How does a small helical protein grip a surface that mixes bulky aromatic rings, aliphatic side chains and backbone groups in need of hydrogen-bond partners? That is the problem posed by this site on a deazaflavin-dependent oxidoreductase of the nitroreductase family, from Actinomycetes.

Target sequence: MQVARAIATVNKYVTNRVQGLWAWLIPPWAVVHHTGRTSGRAFRTPIVGFRTPQGFAIPMLYGPESQWVKNLVAAGGGEIQRGGKRYEFTGPRVISSSDITAKGIAGVYTRSAATALVGTIGRAV

Starting minibinder, 64 residues: MTFKEAQEVYVKGYIGAMKAHKEKDIEKMKKYAREMYETRDTFGIKVSEEEFVNAIIEDIKEAQ

Here is the predicted structure of the unmutated complex.
Amino acid sequence: MQVARAIATVNKYVTNRVQGLWAWLIPPWAVVHHTGRTSGRAFRTPIVGFRTPQGFAIPMLYGPESQWVKNLVAAGGGEIQRGGKRYEFTGPRVISSSDITAKGIAGVYTRSAATALVGTIGRAV
Amino acid sequence: MTFKEAQEVYVKGYIGAMKAHKEKDIEKMKKYAREMYETRDTFGIKVSEEEFVNAIIEDIKEAQ
């Protein structure tokens, strides 16, 4: 089981300093890289995300006013670190969670938020 | 609970539920899934415990 092997590996190296790192090692957790729309600075934000028929969906579990959402929309994208790889994330748009097809755990997270940021996840960079 | 602590609880519960599934012990699967639900505030999970537990069981069965 690839998930179980990844979990066992992360348990071996758990430290405070690698929280951002091991967040992107275990789906559904990932890190979004985004650029501050005023400052131009690079930021990293832990999120959960899922491949869905509507695109790569990031439920807005803490509401639509989050800075990472605004930054991604303003820049037309960013990068997603997930499953040990980095991916280009493009064309982000806010949609109602009710318009997303998701079941199981993906459905739990999607139904826990009114909206999600959906975009295209590219090949690993 | 910190984000790191919540991830550890969630992951430990998921491993436990997977092992219980291999043992064909549905009640133990539910017990582990309920332990995962303790992370709900940290991860913004707002569905009921019953819905969450059922979703964990569904995911594990489909992954096998």
């Amino acid at each position: 089981m690839q998930v179980a092997r990844a979990i066992a590996t992360v348990n071996k190296y758990v430290t405070n300093r690698v929280q951002g790192l091991w967040a992107w090692l275990i789906p559904p957790w990932a890190v979004v890289h985004h650029t501050g729309r005023t400052s131009g600075r690079a930021f990293r934000t832990p999120i959960v995300g899922f491949r869905t028929p509507q695109g790569f969906a990031i439920p807005m579990l803490y509401g639509p006013e989050s800075q990472w959402v605004k930054n991604l929309v303003a820049a037309g994208g960013g990068e997603i670190q997930r499953g040990g790889k980095r991916y280009e994330f493009t064309g982000p748009r806010v949609i109602s969670s009710s318009d997303i097809t998701a079941k199981g755990i993906a459905g739990v997270y999607t139904r826990s938020a009114a909206t999600a940021l959906v975009g295209t996840i590219g090949r690993a960079v | 609970m910190t984000f790191k602590e919540a991830q550890e609880v969630y992951v430990k519960g998921y491993i436990g539920a997977m092992k219980a599934h291999k043992e064909k012990d549905i009640e133990k699967m539910k017990k582990y899934a309920r332990e995962m639900y303790e992370t709900r505030d940290t991860f913004g999970i707002k569905v009921s415990e019953e819905e969450f537990v059922n979703a964990i069981i569904e995911d594990i069965k489909e992954a096998q």

All structures and binding effects here come from computation, and none is an experimental observation. Each variant is built on, and compared with, the best design so far, called the reference.

## Variant 1

Q: Binder Val11 rests against target Trp29, and binder Ile56 against target Ile105. What do V11N and I56L do together?

A: They are predicted to improve binding, and both enter the reference. Asn11 hydrogen-bonds to Trp29, while Leu56 stays on Ile105. The binder shifts, bringing its Tyr10 into a hydrogen bond with target Tyr109 and its Tyr14 onto target Ile26. The added polar contacts may help, but neither substitution is tested alone.

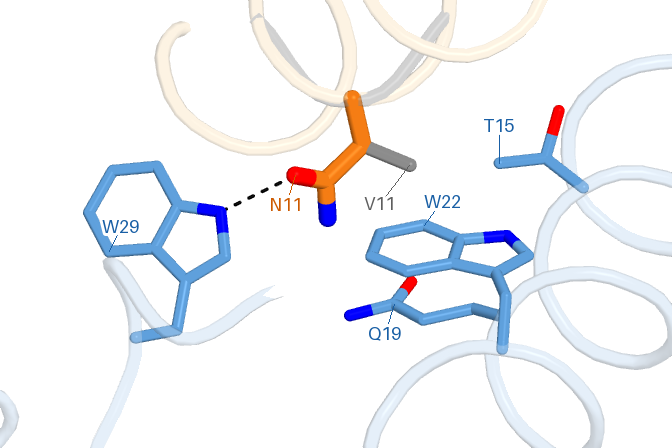
V11N near target Trp22 and Trp29, with the old side chain gray, the new one orange and target residues blue. Here and below, any dashes link polar atoms that lie close in one sampled model; some don't hold up in repeat predictions, and the text doesn't count them.

## Variant 2

Q: Binder Phe3 touches target Trp29 and Pro46, and binder Phe52 touches target Ile105. How do F3M and F52P fare?

A: The pair comes out far behind in the prediction, with no reliable placement on the target. Proline probably disrupts helix 3, though losing either aromatic ring could also matter.

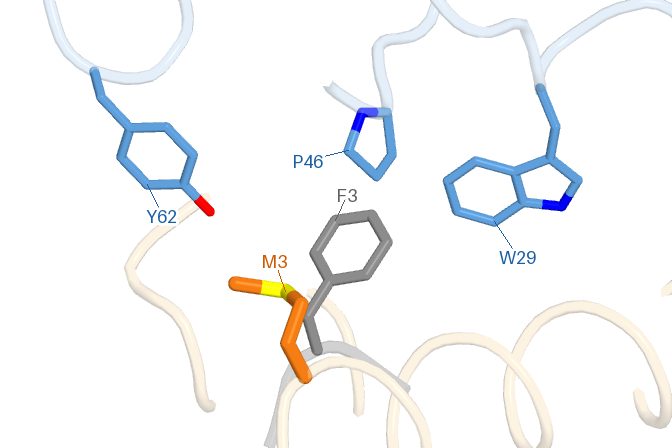
F3M overlaid on the earlier pose, beside target Trp29, Pro46 and Tyr62.

## Variant 3

Q: Phe43, in the binder's second helix, lies against target Trp29. What follows from F43L?

A: This substitution is predicted to be beneficial and is carried forward. Leu43 still meets Trp29, so the contacts alone do not explain the gain. A smaller, branched side chain may fit more comfortably beside the indole ring.

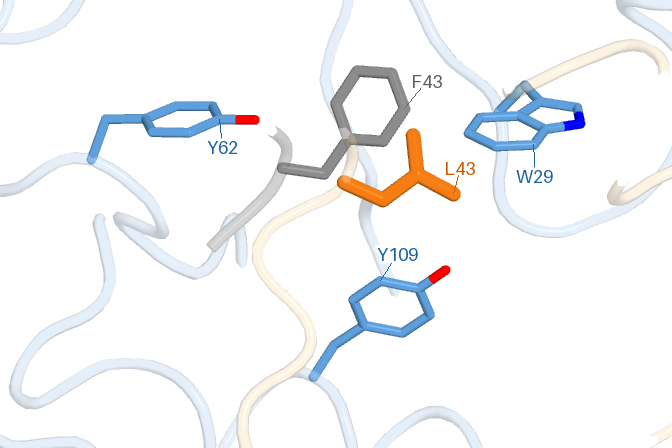
F43L among target Trp29, Tyr62 and Tyr109.

## Variant 4

Q: The backbone of binder Thr42 hydrogen-bonds to target Tyr62, and binder Leu56 touches target Ile105. What about two new rings, T42F and L56F?

A: The pair is predicted to be neutral, and the reference stands. Both contacts persist, plausibly because a backbone bond needs no particular side chain and phenylalanine can cover Ile105 as leucine does.

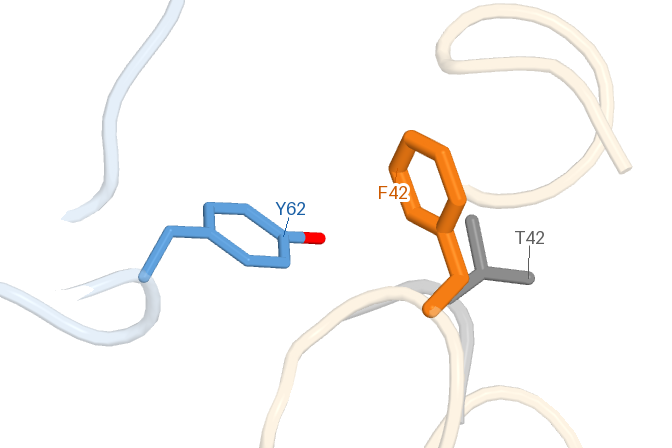
T42F beside target Tyr62.

## Variant 5

Q: Binder Gln7 lies against target Trp24 and Trp29, and binder Leu56 against target Ile105. What happens when Q7E and L56R introduce charges?

A: They are predicted to impair binding severely, and no dependable complex emerges. Burying charge against nonpolar groups is costly, which could count against either substitution.

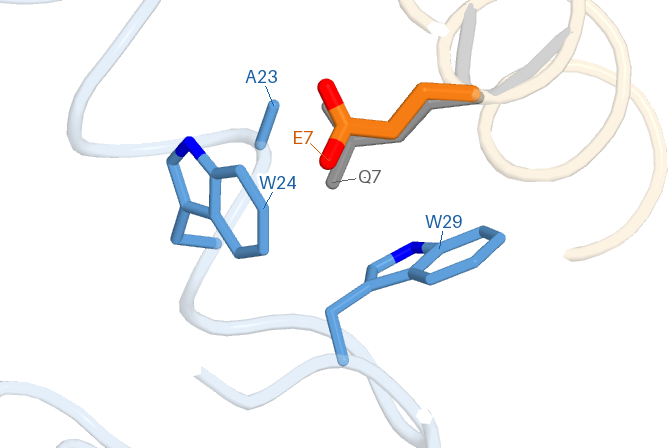
Q7E overlaid on the earlier pose, near target Ala23, Trp24 and Trp29.

## Variant 6

Q: Binder Phe3 contacts target Trp24, Trp29 and Pro46, and binder Leu43 shares Trp29. Where do F3W and L43P leave the design?

A: It comes out behind in the prediction. Trp3 trades Trp24 for target Ile47, and Pro43 meets target Val48, Leu61, Tyr62 and Tyr109. However, binder Tyr10 and Thr42 lose their hydrogen bonds to the target, perhaps because proline distorts helix 2. More contact need not mean a better fit.

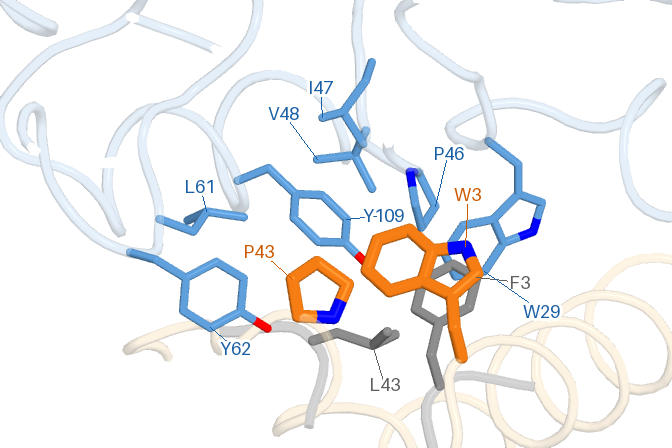
F3W and L43P with target residues including Trp29, Ile47 and Tyr62.

## Variant 7

Q: Binder Gln7 touches target Trp24 and Trp29, and binder Leu43 also meets Trp29. What is the effect of Q7M with L43F?

A: The combination is predicted to be strongly deleterious. Both positions keep their partners and Met7 adds target Ala23, but binder Phe3 loses Trp29. Restoring Phe43 undoes an earlier gain and probably explains part of the drop.

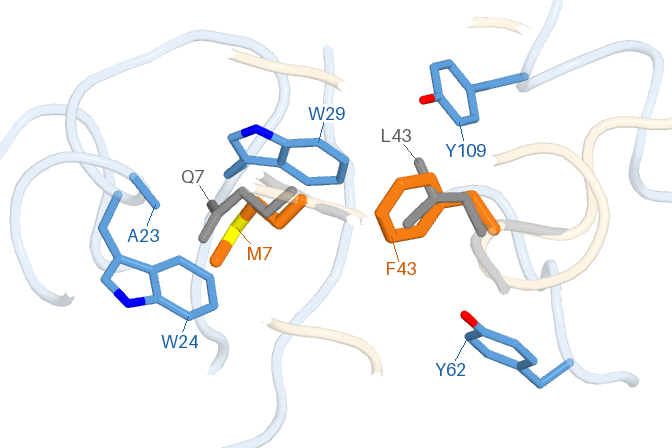
Q7M and L43F with target residues including Ala23, Trp24 and Trp29.

## Variant 8

Q: Asn54, in the binder's third helix, has no lasting contact with the target. Does N54D matter?

A: Predicted binding is essentially unchanged, and Asn54 stays. Asp54 finds no partner either, so its charge probably lies too far from the target to count.

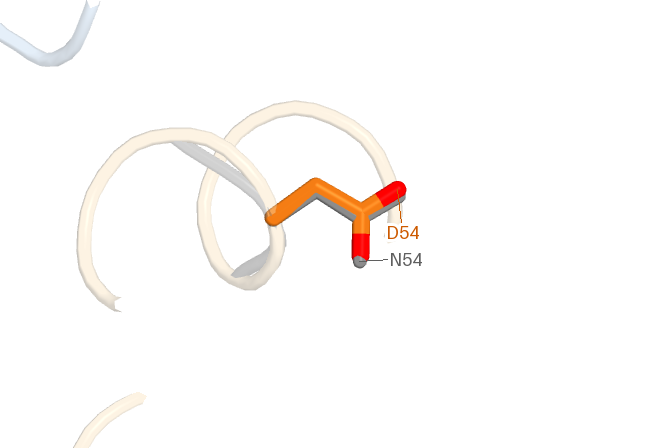
N54D, with no target residue close enough to be drawn.

## Variant 9

Q: Binder Tyr10 touches target Pro28, Trp29 and Tyr109, hydrogen-bonding to the last, while binder Leu56 meets target Ile105. What do Y10F and L56F bring?

A: A large loss in binding is predicted. Phe10 touches Trp29 and Ile105 but leaves Tyr109, and Phe56 remains on Ile105. Since L56F is tolerated in variant 4, suspicion falls on Y10F, whose ring may settle differently without its hydroxyl.

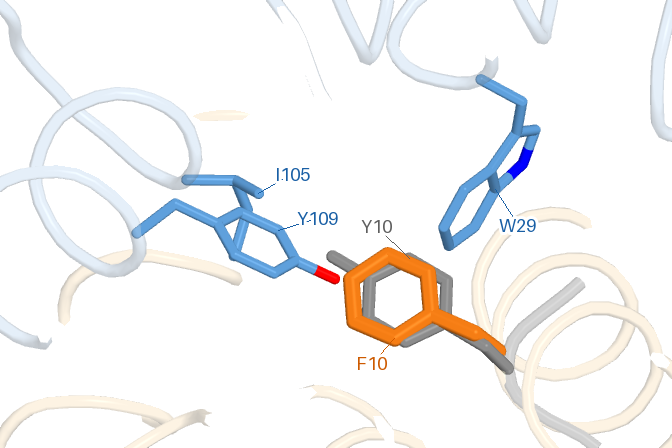
Y10F near target Trp29, Ile105 and Tyr109.

## Variant 10

Q: Val47, in a binder loop, touches target Val108, and binder Ala55 sits against target Gly104 and Ile105. How do the larger residues of V47L and A55T fare?

A: They come out far behind in the prediction, without a convincing bound arrangement. Crowding where alanine approaches the target helix is plausible, although Leu47 may contribute.

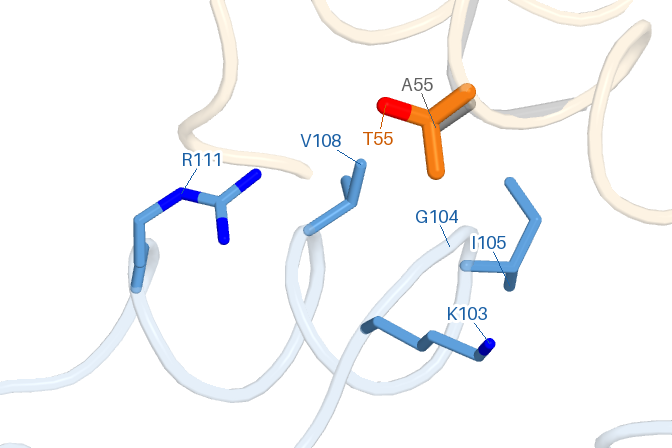
A55T overlaid on the earlier pose, near target Gly104, Ile105 and Val108.

## Variant 11

Q: Binder Val9 has no regular partner, whereas binder Asn11 touches target Ile26 and hydrogen-bonds to target Trp29 and the Ala23 backbone. What comes of V9L with N11V?

A: The pair is predicted to impair binding greatly. Leu9 remains uninvolved, Val11 only grazes Ile26 and Trp29, and binder Tyr10 loses its bond to target Tyr109. Together with variant 1, this suggests that the asparagine amide helps position helix 1.

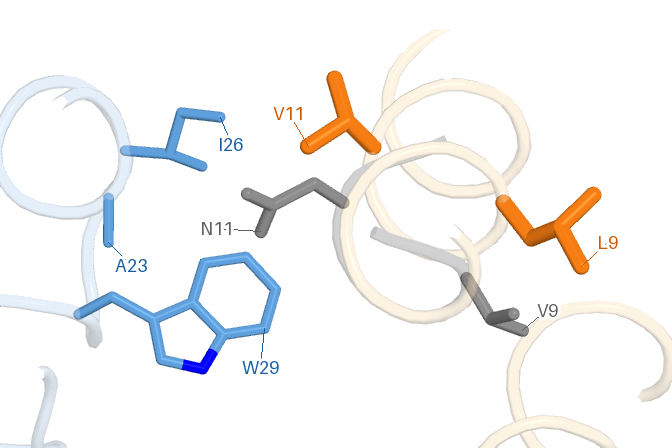
N11V and V9L with target Ala23, Ile26 and Trp29.

## Variant 12

Q: Binder Tyr10 contacts target Pro28, Trp29 and Tyr109, and binder Ile15 contacts target Ile26. What results from Y10A and I15M?

A: They are predicted to be highly deleterious. Ala10 scarcely reaches Trp29, Met15 has no stable partner, and binder Tyr14 leaves Ile26. This stretch of helix 1 seems to lose packing without compensation.

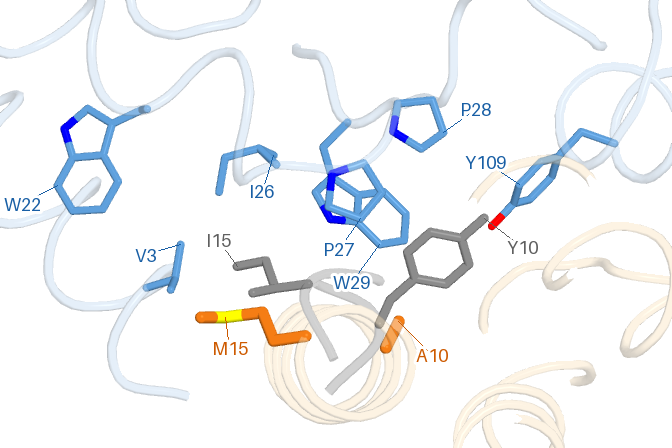
Y10A and I15M with target residues including Ile26, Trp29 and Tyr109.

## Variant 13

Q: Binder Tyr10 again starts against target Pro28, Trp29 and Tyr109, while Ser48 in the binder's loop has no consistent target contact. What about Y10K with S48P?

A: This variant comes out far ahead in the prediction and becomes the reference. Lys10 only brushes the target, and Pro48 has no steady partner. The binder shifts so that its Phe3 and Gln7 gain target Leu25 and its Lys4 gains target Trp24. Meanwhile its Tyr14 and Ile15 leave target Ile26, and its Asn11 loses the bond to target Trp29.

The new packing may outweigh those losses, and proline may stiffen the loop, but the credit cannot be divided. Evidently Tyr10 is dispensable in this arrangement.

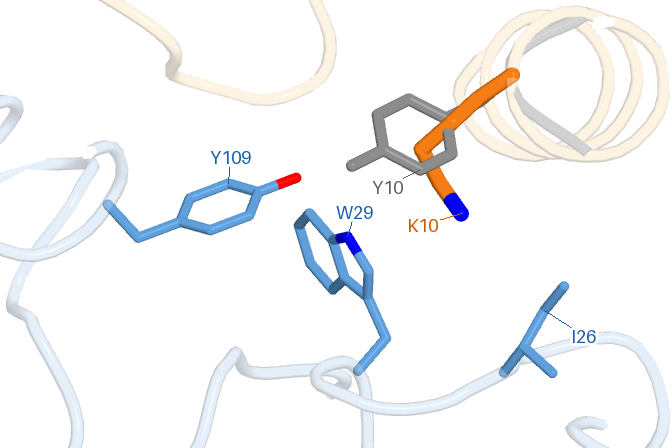
Y10K near target Ile26, Trp29 and Tyr109.

## Variant 14

Q: Binder Ala55 faces target Gly104. What does A55E do on its own?

A: It is predicted to impair binding sharply, leaving the binder's position uncertain. Glycine lets a neighbouring helix come very close, and a long, charged glutamate probably cannot fit the gap.

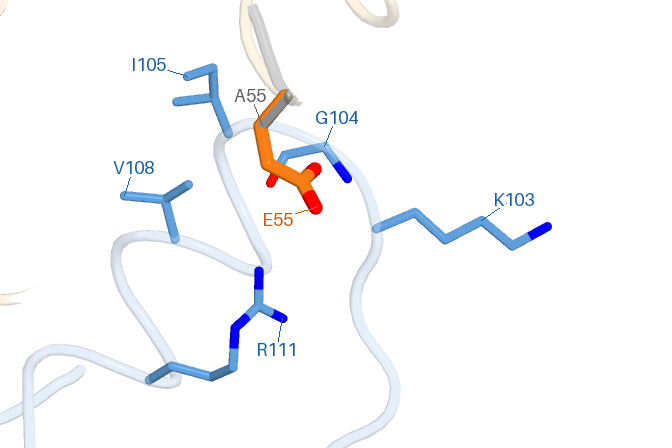
A55E overlaid on the earlier pose, near target Lys103, Gly104 and Ile105.

## Variant 15

Q: Binder Leu43 touches target Trp29. Binder Lys46 hydrogen-bonds to the backbone of target Leu61 and, through its own backbone, to target Ser112. How do L43V and K46L perform?

A: They fall far behind in the prediction, and no trustworthy pose results. Leucine cannot replace lysine's side-chain hydrogen bond, and the shorter valine may reach Trp29 poorly. Either could be responsible.

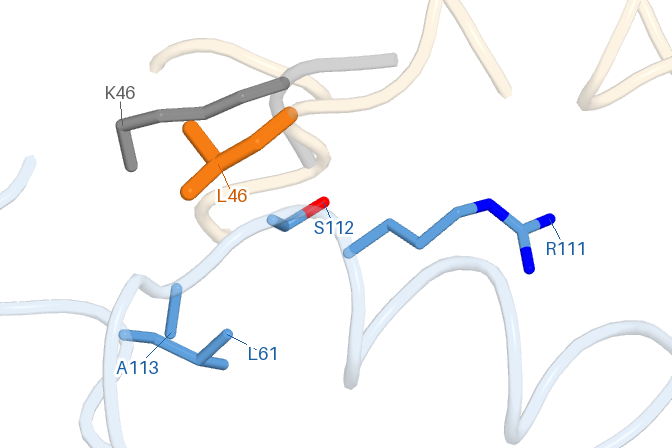
K46L overlaid on the earlier pose, near target Leu61 and Ser112.

## Variant 16

Q: Binder Leu43 and Leu56 rest on target Trp29 and Ile105, respectively. What changes with L43M and L56Y?

A: Predicted binding is much poorer. Both contacts survive, but the binder shifts. Its Lys10 and Asn11 gain hydrogen bonds to target Tyr109 and Trp29, while its Phe3 and Lys4 lose their hold on the target's Trp24–Leu25 segment. That packing may be worth more than the new bonds.

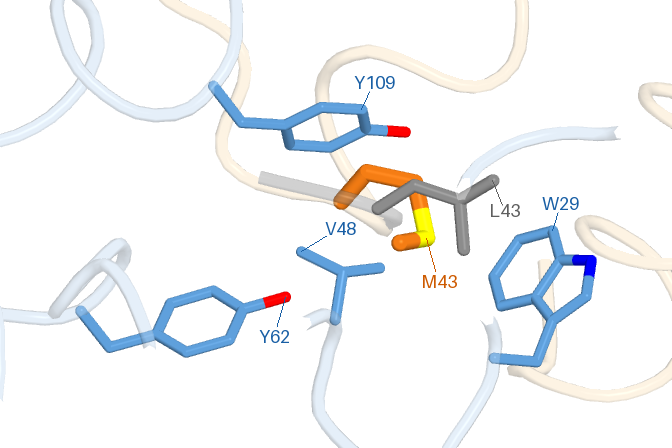
L43M among target Trp29, Val48, Tyr62 and Tyr109.

## Variant 17

Q: Binder Gln7 now touches target Trp24, Leu25 and Trp29, with binder Leu43 also on Trp29. What follows from Q7E and L43F?

A: The pair is predicted to be strongly deleterious. Phe43 keeps Trp29, but the binder moves, Glu7 hardly reaches the target, and binder Phe3 loses target Trp24, Leu25 and Pro46. Charge at position 7 and bulk at 43 may both unsettle this cluster.

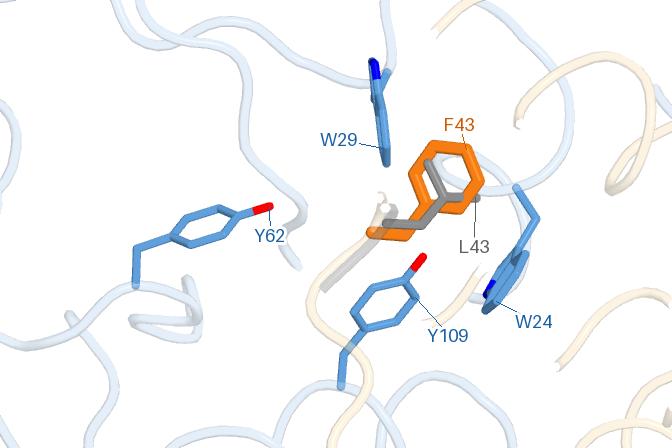
L43F near target Trp24, Trp29, Tyr62 and Tyr109.

## Variant 18

Q: Binder Lys46 links the backbone of target Leu61 with target Ser112. What does K46I do alone?

A: It is predicted to impair binding severely, with no well-defined complex. This isolates position 46. The lost amino group is a likely cause, since neither isoleucine here nor leucine in variant 15 can supply its hydrogen bond.

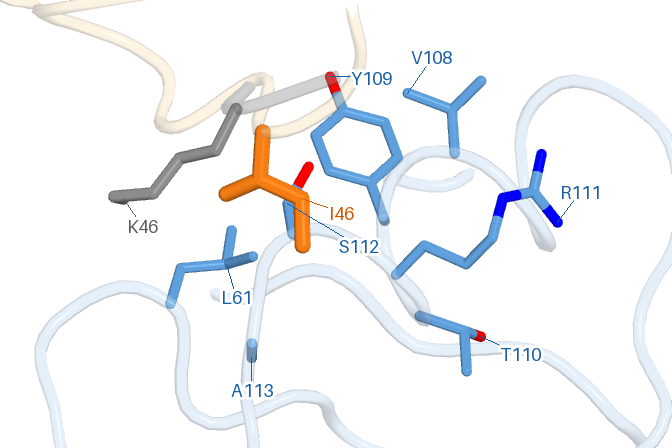
K46I overlaid on the earlier pose, near target Leu61, Tyr109 and Ser112.

## Variant 19

Q: Binder Ile45 lies against target Val108 and Tyr109. Binder Asp59 touches target Gly104 and Ile105, hydrogen-bonding to the latter's backbone. Where do I45H and D59S lead?

A: The variant comes out far behind in the prediction and has no reliable pose. Histidine may suit the nonpolar patch poorly, and serine may not replace a carboxylate at the start of the target helix. The two effects cannot be separated.

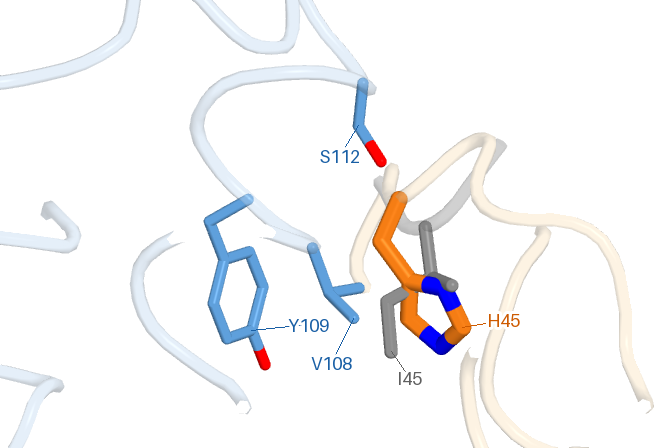
I45H overlaid on the earlier pose, near target Val108, Tyr109 and Ser112.

## What the target asks of a binder

The best design is variant 13, which carries Y10K, V11N, F43L, S48P and I56L and is predicted to bind far better than the start.

Final sequence: MTFKEAQEVKNKGYIGAMKAHKEKDIEKMKKYAREMYETRDTLGIKVPEEEFVNALIEDIKEAQ

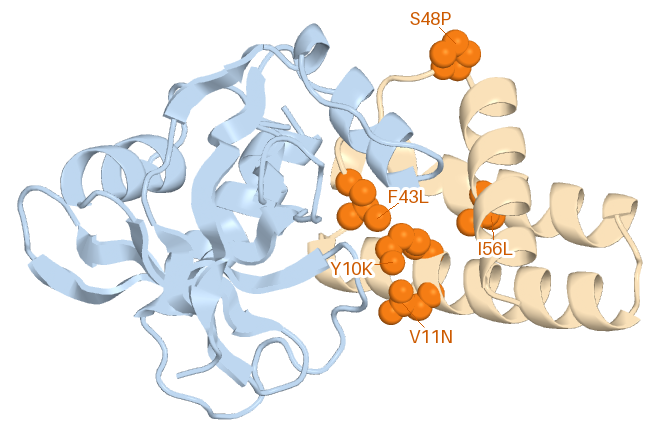
The final complex, with the target pale blue, the binder pale orange and side chains that differ from the start as orange spheres.

The predictions favor covering the target's Trp24, Leu25 and Trp29 with an aromatic residue at binder position 3 and an uncharged glutamine at 7. Binder Lys4 adds packing, and binder Asn11 bonds to the backbone of target Trp24. At binder position 43, leucine is preferred to phenylalanine, the only gain traced to a single substitution.

In the binder's loop, they favor nonpolar Ile45 and Val47 against target Val108, with Lys46 reaching the backbone of target Leu61. Along helix 3, the favored design has a small Ala55 opposite target Gly104, nonpolar Phe52 and Leu56 on target Ile105, and Asp59 bonded to that residue's backbone. Binder Glu51 forms a salt bridge with target Arg111, though its contribution is untested.

The clearest things to avoid in the binder are glutamate at 55 and an aliphatic replacement for Lys46. Paired substitutions also argue, less directly, against charge at 7 or 56 and proline at helical positions 43 or 52.